# Fitting a minibinder to a chemotaxis protein, swap by swap

The target is a methyl-accepting chemotaxis protein from Bacillales, possibly a single domain of it: MSTELGNLVVSKSNENIQALNSLKEETKLISEVSKKIRYIASQTNLLALNAAIEAARAGENGKGFAVVADEVRKLANNSDEAIKDVSSYVGHITDEVTKVSDITENLQKLVESTQLRINKIMNEF

The starting design is a minibinder of 71 residues: SKREKAKRAIAEARREIKEYGPRVDPEYAWIVENLERYVDDLDELADDPDKLDVVEEALQQVALILRQILQ

Backbone model:
């Protein structure tokens, strides 16, 4: 009788652990995408830098290109800042997943020990 | 002088690229090679007094890009 309740709790806890592992994998994927976007921002900054150099070489004829190069540089820097925020959010989510995983494991241990104690008490009568 | 300040900043950028460039992921080594070439271009531009402000801002960008790819 108490075995059926304990088995149900363990089953539900295992489902929770599987969902948490799935979340952990999703956060890893987001982290990988974030790294690629930061690389693209660096490439964009490199292109803007080249454009600014070429605009300076062109003198008066390059002033329009210099404005565009500066705007592209700002956009790339803003993108890098945004993706750093995403990386921070992923870190916080990972921490919360770890915390919930620990709670779930402790719950499983508590249920198991409680069942053993109940069974021992019941058998002594 | 302003030109001397720019030439010191160029030397500093070269030192930073030399020290930190080998630490980037090898997949990104081509960005380091382009940064080296662009610092050489800025060194040539620094001979023109009218372009020293552009050179200074561009060198700040070199440093920023290097930091971005080191992470």
């Amino acid at each position: 009788m108490s075995t059926e309740l304990g088995n149900l709790v363990v089953s539900k806890s295992n489902e929770n652990i599987q969902a948490l592992n799935s979340l952990k994998e999703e956060t890893k994927l987001i982290s990988e995408v974030s790294k690629k976007i930061r690389y693209i921002a660096s490439q964009t900054n490199l292109l803007a830098l080249n454009a600014a150099i070429e605009a300076a070489r062109a003198g008066e004829n390059g002033k329009g290109f210099a404005v565009v190069a500066d705007e592209v540089r700002k956009l790339a820097n803003n993108s890098d800042e945004a993706i750093k925020d995403v990386s921070s959010y992923v870190g916080h989510i990972t921490d919360e997943v770890t915390k919930v995983s620990d709670i779930t494991e402790n719950l499983q241990k508590l249920v198991e020990s409680t069942q053993l104690r109940i069974n021992k008490i019941m058998n002594e009568f | 002088s302003k030109r001397e300040k720019a030439k010191r900043a160029i030397a500093e950028a070269r030192r930073e690229i030399k020290e930190y460039g080998p630490r980037v992921d090898p997949e990104y080594a081509w960005i380091v090679e382009n940064l080296e070439r662009y610092v050489d271009d800025l060194d040539e531009l620094a001979d023109d007094p009218d372009k020293l402000d552009v050179v200074e801002e561009a060198l700040q960008q070199v440093a920023l890009i290097l930091r971005q790819i080191l992470q």

The site is helical. Target residues L46, L49, A52, I53 and A56 form a hydrophobic strip, bordered by N45 and N50. The target's R38 and Y39 lie at one end and R57 at the other, with R73, N77 and D80 along one flank. The binder meets this surface mainly with its second and third helices.

Each variant is made from the current lead, the best design so far, and compared with it. All structures and binding outcomes here are predictions, with no experimental measurements behind them.

## The charged end of the site

What does K51L, in the binder's third helix, do?

Prediction: The modelled interface deteriorates. The original lysine rests against target A56 and hydrogen bonds to its backbone. A leucine side chain cannot make that bond, but the variant has no reliable pose, so the cause is uncertain. The starting design remains the current lead.

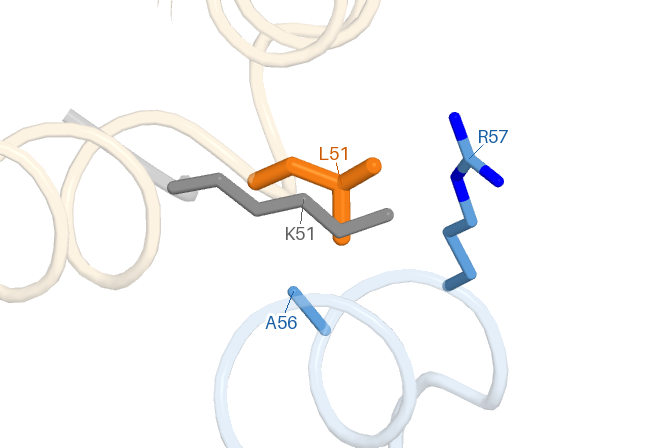
K51L near target A56 and R57, with the old side chain in gray, the new one in orange and target residues in blue. These views use one predicted model apiece and draw its polar contacts as dashes; the discussion ignores those that don't recur across predictions.

How does E44P, in the second helix, fare?

Prediction: The swap is computed to be unfavorable and is dropped. Binder E44 forms a salt bridge with target R57. Proline removes the charge and tends to disrupt helices, a plausible explanation that cannot be checked without a dependable pose.

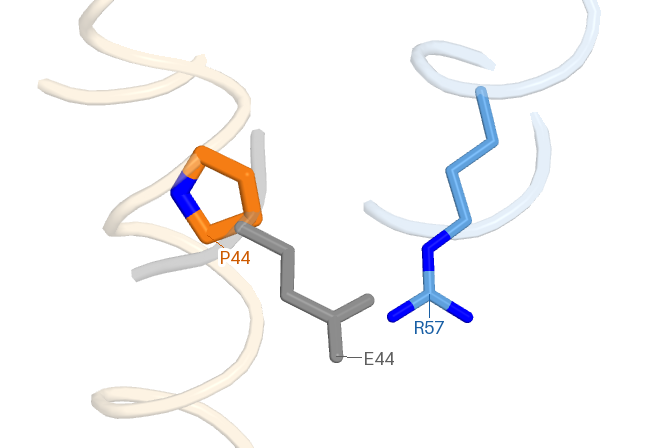
E44P beside target R57.

## The central strip and the Y39 edge

What happens with Y38N, also in the second helix?

Prediction: The modelled interface improves greatly. The binder's tyrosine lies across target L46, L49, N50 and I53. Asparagine keeps contact with L49 and I53 and adds a hydrogen bond to N50. A compact amide probably suits this polar border better than a bulky ring, even though binder D41 now sits near the like charge of target E54. Y38N becomes the current lead.

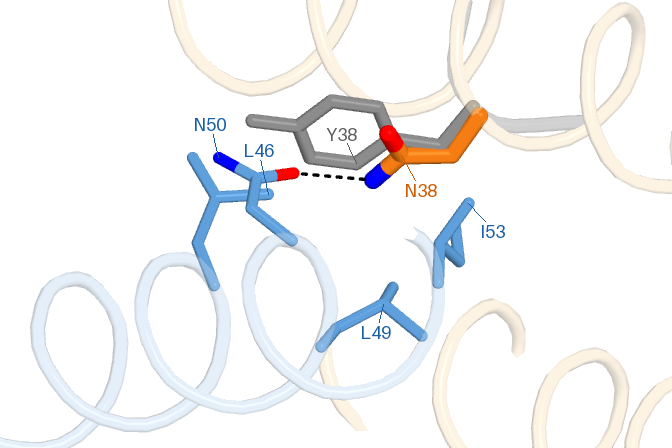
Y38N among target L46, L49, N50 and I53.

Does Y28Q, early in the same helix, make a difference?

Prediction: The modelled interface is about the same, and the swap is not kept. Glutamine leans on target Y39 as the tyrosine does, suggesting that this contact needs no aromatic ring. Elsewhere, binder V54 gains contact with target A56 while binder I31 loses target Y39.

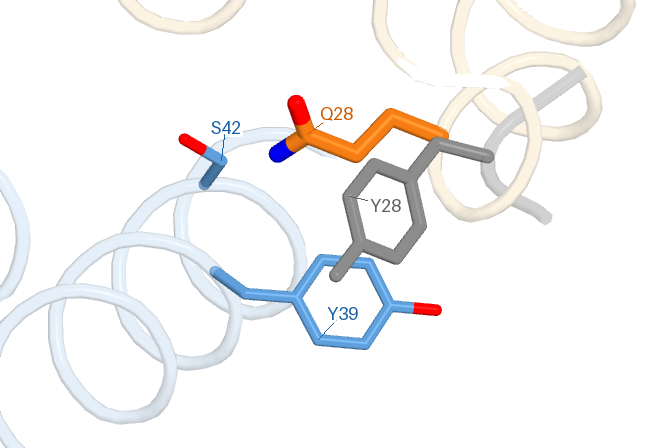
Y28Q with target Y39 and S42.

What about I65S/Q68V, in the third helix?

Prediction: A large predicted loss rules this pair out. In the current lead, binder I65 nestles against target N45, L46 and L49, while binder Q68 hydrogen bonds to target S42 and N45 and touches D80. Serine offers little hydrophobic surface, and valine has no polar group. The variant cannot be placed with confidence, and either swap could be responsible.

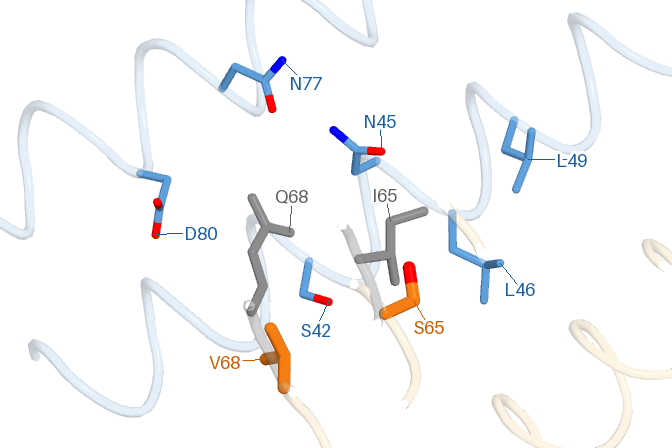
I65S/Q68V with target S42, N45, L46, L49, N77 and D80.

How does the design respond to E27H, early in the second helix?

Prediction: There is no appreciable computed change, so E27 stays. Both glutamate and histidine only graze target Y39, which may explain why the charge matters little. Binder I31 loses its contact with Y39 at no evident cost.

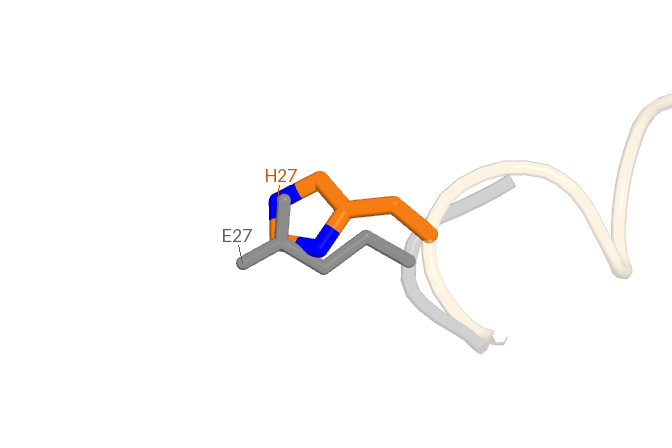
E27H, with no target residue close enough to be drawn.

What comes of N34V/I65A, one swap in each contacting helix?

Prediction: The pair is computed to be strongly unfavorable and is discarded. Binder N34 normally sits against target L46, and binder I65 covers target N45, L46 and L49. No trustworthy pose emerges for the variant. Shrinking I65 is a feature shared with I65S/Q68V, so lost packing there is a reasonable suspect, though neither variant isolates it.

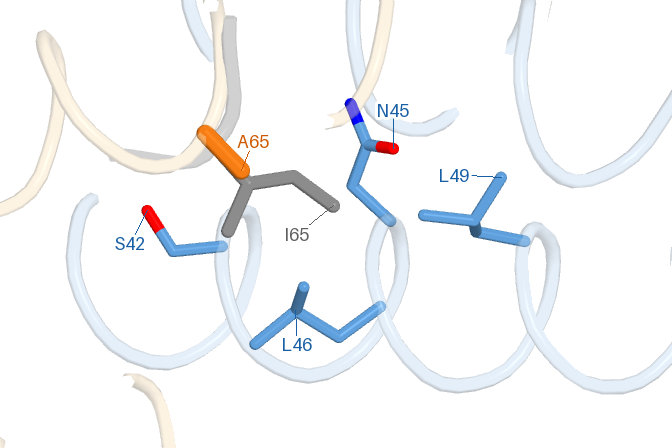
I65A with target S42, N45, L46 and L49.

## Along the strip and its flanks

What does A58L/L64E do in the third helix?

Prediction: This is a predicted gain. Binder A58 scarcely reaches target L49, whereas leucine settles against L49, A52 and I53. Binder L64 only skims target N45 and N77, whereas glutamate forms a salt bridge with target R73. Both swaps appear to match their surroundings, one hydrophobic and one charged, so neither can take sole credit.

Other contacts shift too. Binder I31 trades target Y39 for S42, binder K51 gains a hydrogen bond to the backbone of target R57, and binder V54 meets target A56. Binder E44 loses its salt bridge to R57, and binder I65 loses target L46. The current lead now carries Y38N/A58L/L64E.

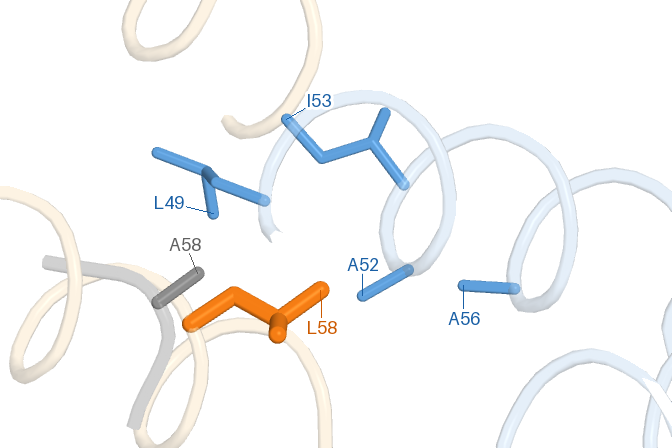
A58L with target L49, A52, I53 and A56.

How does E44D/L58V, which shortens both side chains, compare?

Prediction: The modelled interface deteriorates sharply, and the current lead stands. Binder E44 now has only a marginal contact with target R57, while binder L58 engages target L49, A52 and I53. That points toward valine, with its shorter reach and weaker preference for helices. With paired swaps and no reliable pose, this remains an inference.

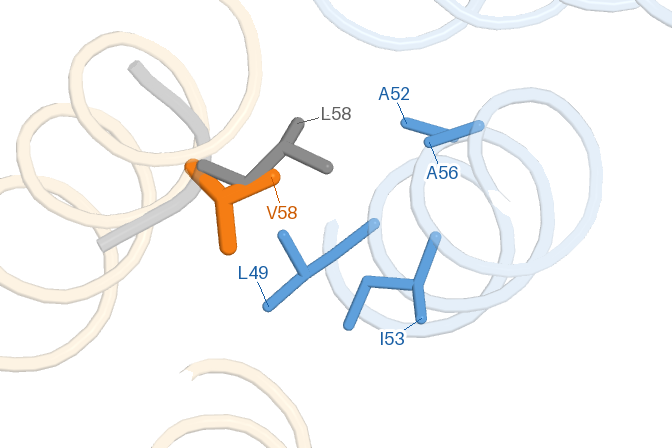
L58V with target L49, A52, I53 and A56.

What is the effect of L42Y, in the second helix?

Prediction: The result is a large predicted loss, so leucine stays. Binder L42 makes a hydrophobic contact with target I53. Tyrosine's long ring and polar tip may fit that space poorly, although there is no convincing pose in which to see it.

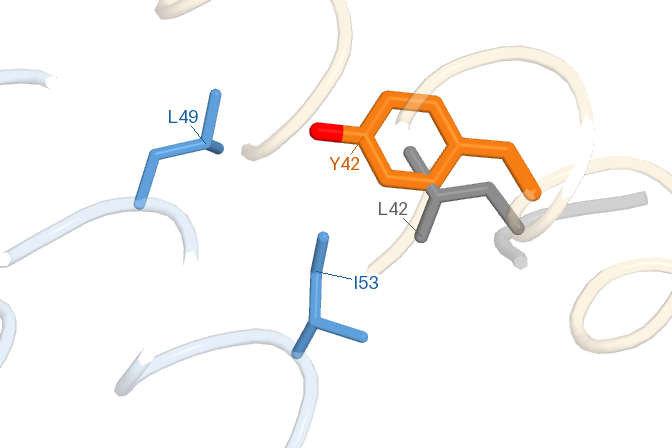
L42Y beside target L49 and I53.

And W30P, early in that helix?

Prediction: The modelled interface holds roughly level, and the swap is not adopted. The tryptophan hydrogen bonds to target Y39 and lies against Y39, Q43 and L46, whereas proline makes no lasting contact. Neighbors may compensate: binder I31 picks up target Y39 and Q43, and binder L35 reaches target L46. A residue can look central to an interface and still be replaceable.

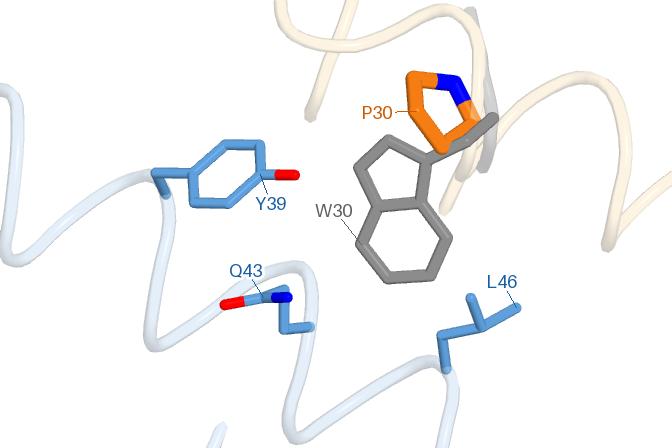
W30P with target Y39, Q43 and L46.

Where does E44L/L45M, late in the second helix, leave the design?

Prediction: The pair is computed to be about neutral and is not carried forward. Leucine at binder position 44 gives up a faint contact with target R57, and methionine at 45 touches target A56 in place of R57. Binder Q68 gains a hydrogen bond to target S42 as binder K51 loses its bond to the A56 backbone, changes that may offset each other.

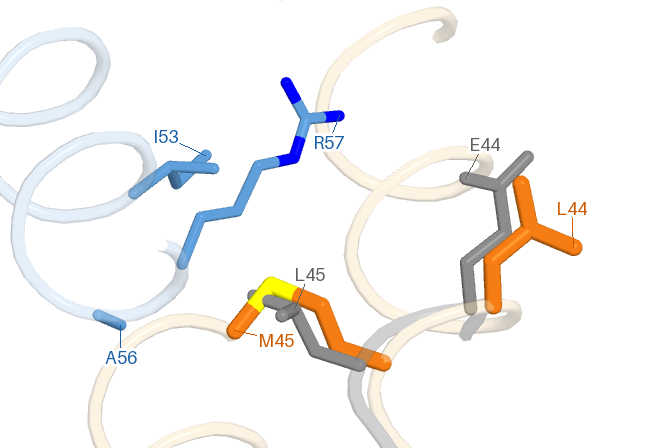
E44L/L45M with target I53, A56 and R57.

What follows from D41N/L42Q, which puts two amides in the second helix?

Prediction: The modelled interface deteriorates greatly, and the variant is set aside. In the current lead, binder D41 forms a salt bridge with target R57, and binder L42 meets target I53. The variant adopts a different pose, in which N41 hydrogen bonds to target D80 and K84 and Q42 has no stable partner. Removing the charge and the hydrophobic contact together may undo what holds the original placement.

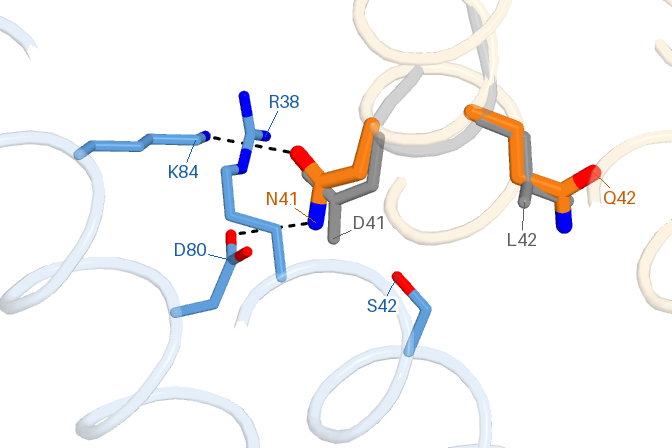
D41N/L42Q with target R38, S42, D80 and K84, with the old binder laid onto the new pose.

What happens when W30P returns as part of E27K/W30P?

Prediction: Neither a gain nor a loss is predicted, and the current lead is unchanged. Binder E27 rests on target Y39 in this lead, and lysine does likewise despite its opposite charge. Proline again gives up the tryptophan's contacts, while binder I31 reaches target Q43 and binder L35 reaches target L46. Binder E44 also regains its salt bridge with target R57.

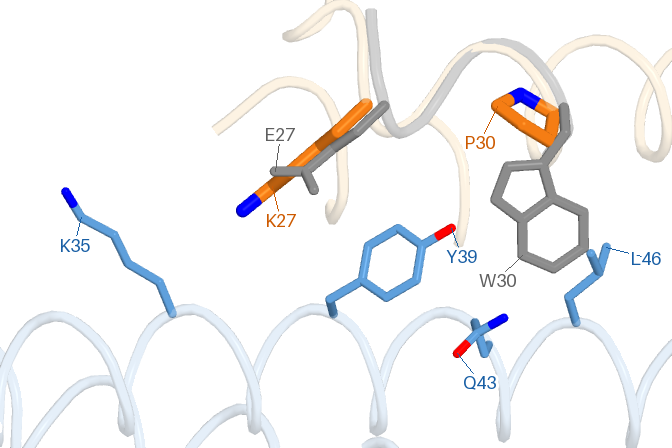
E27K/W30P with target K35, Y39, Q43 and L46.

How does proline fare farther along the helix, in L42P?

Prediction: It is computed to be highly unfavorable and is dropped. The leucine it replaces contacts target I53, and the variant finds no dependable pose. Proline may both remove that packing and distort the helix next to binder D41.

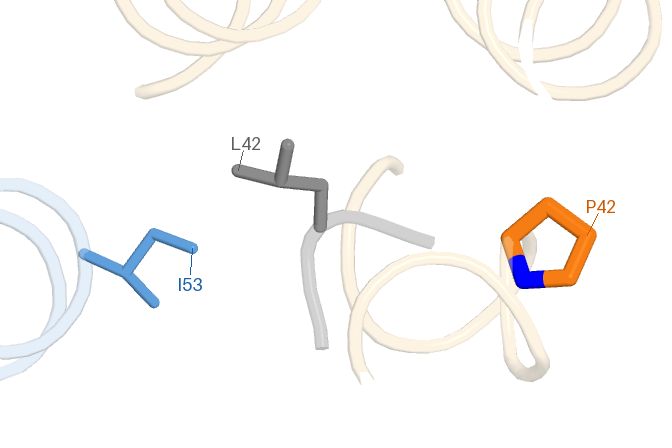
L42P near target I53, with the variant laid onto the earlier design's pose.

## The middle and both ends of the site

What does L42I/Q71G do, changing the second helix and the binder's last residue?

Prediction: The modelled interface is essentially as good as before, and neither swap is kept. Isoleucine preserves the contact with target I53, consistent with a need for an aliphatic side chain of about leucine's size. Glycine loses the hydrogen bond from binder Q71 to target R38.

Meanwhile, binder E44 pairs with target R57, binder L45 reaches target A56, and binder Q61 takes up contact with target L49 as binder L58 loses it.

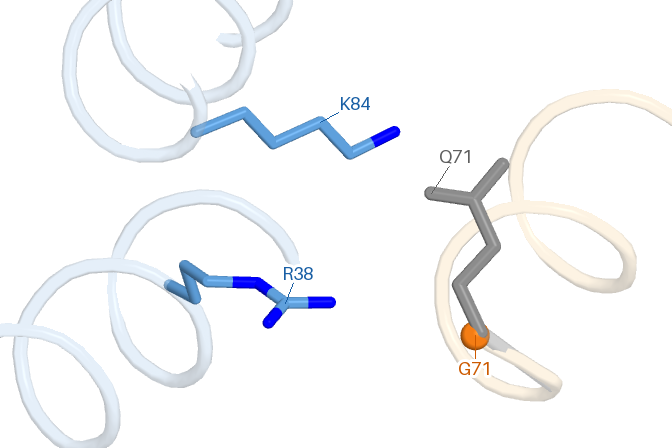
Q71G with target R38 and K84.

Does trimming one carbon with I65V matter?

Prediction: The computed outcome is about even, so I65 stays. Valine retains target N45 but no longer reaches L49. New hydrogen bonds link binder N34 to target N50 and binder Q68 to target S42, and binder L35 meets target L46. These adjustments may cover for a modest loss of packing.

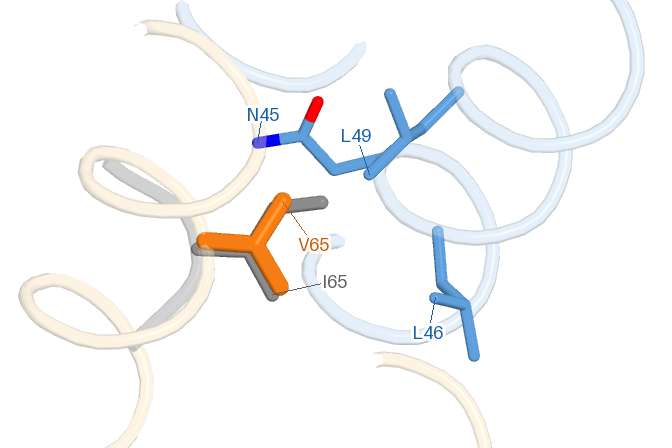
I65V with target N45, L46 and L49.

What about K51T, in the third helix?

Prediction: The swap is computed to be roughly neutral and is not adopted. Lysine hydrogen bonds to the backbone of target A56 and R57, while threonine has no persistent contact, and binder V54 loses A56 as well. Those bonds therefore seem dispensable in this lead. The contacts do not explain why K51L, made in the starting design, fares differently.

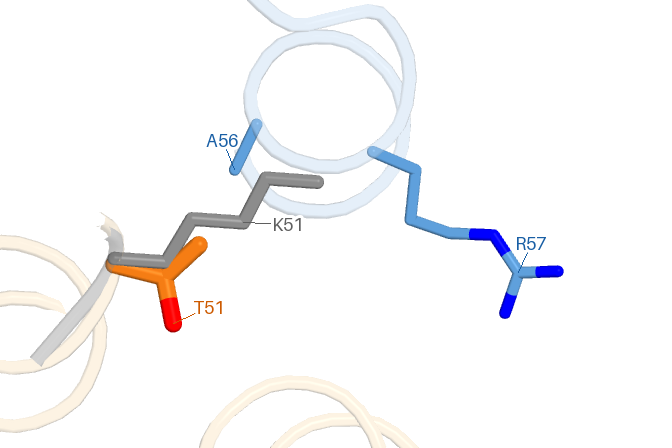
K51T near target A56 and R57.

## What this target wants from a binder

The best design overall is Y38N/A58L/L64E, a large predicted gain over the start with a confidently modelled interface: SKREKAKRAIAEARREIKEYGPRVDPEYAWIVENLERNVDDLDELADDPDKLDVVEELLQQVAEILRQILQ

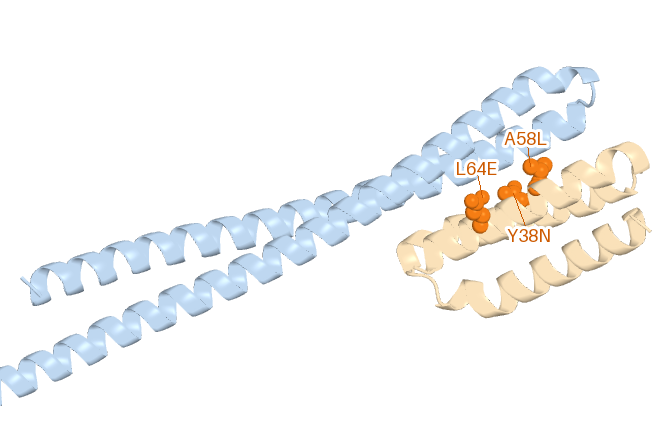
The final complex, with the target in pale blue, the binder in pale orange and the side chains that differ from the start as orange spheres.

The predictions favor aliphatic side chains along the hydrophobic strip: leucine or isoleucine at binder position 42 against target I53, leucine at 58 against target L49, A52 and I53, and isoleucine or valine at 65 near target N45.

Around the strip, they favor matched polar partners. The clearest case is asparagine at binder position 38, hydrogen bonded to target N50. The best design also pairs binder D41 with target R57, binder E64 with target R73, and binder Q68 with target N45 and N77. Evidence for those positions, as for 58, comes only from paired swaps.

Binder positions 27, 28 and 30, near target Y39, tolerate the swaps tried without a predicted gain. The predictions argue against proline at binder positions 42 or 44, tyrosine at 42 and leucine at 51. Less directly, they also discourage shortening L58, cutting I65 down to alanine or serine, and replacing D41 and L42 together with neutral polar residues.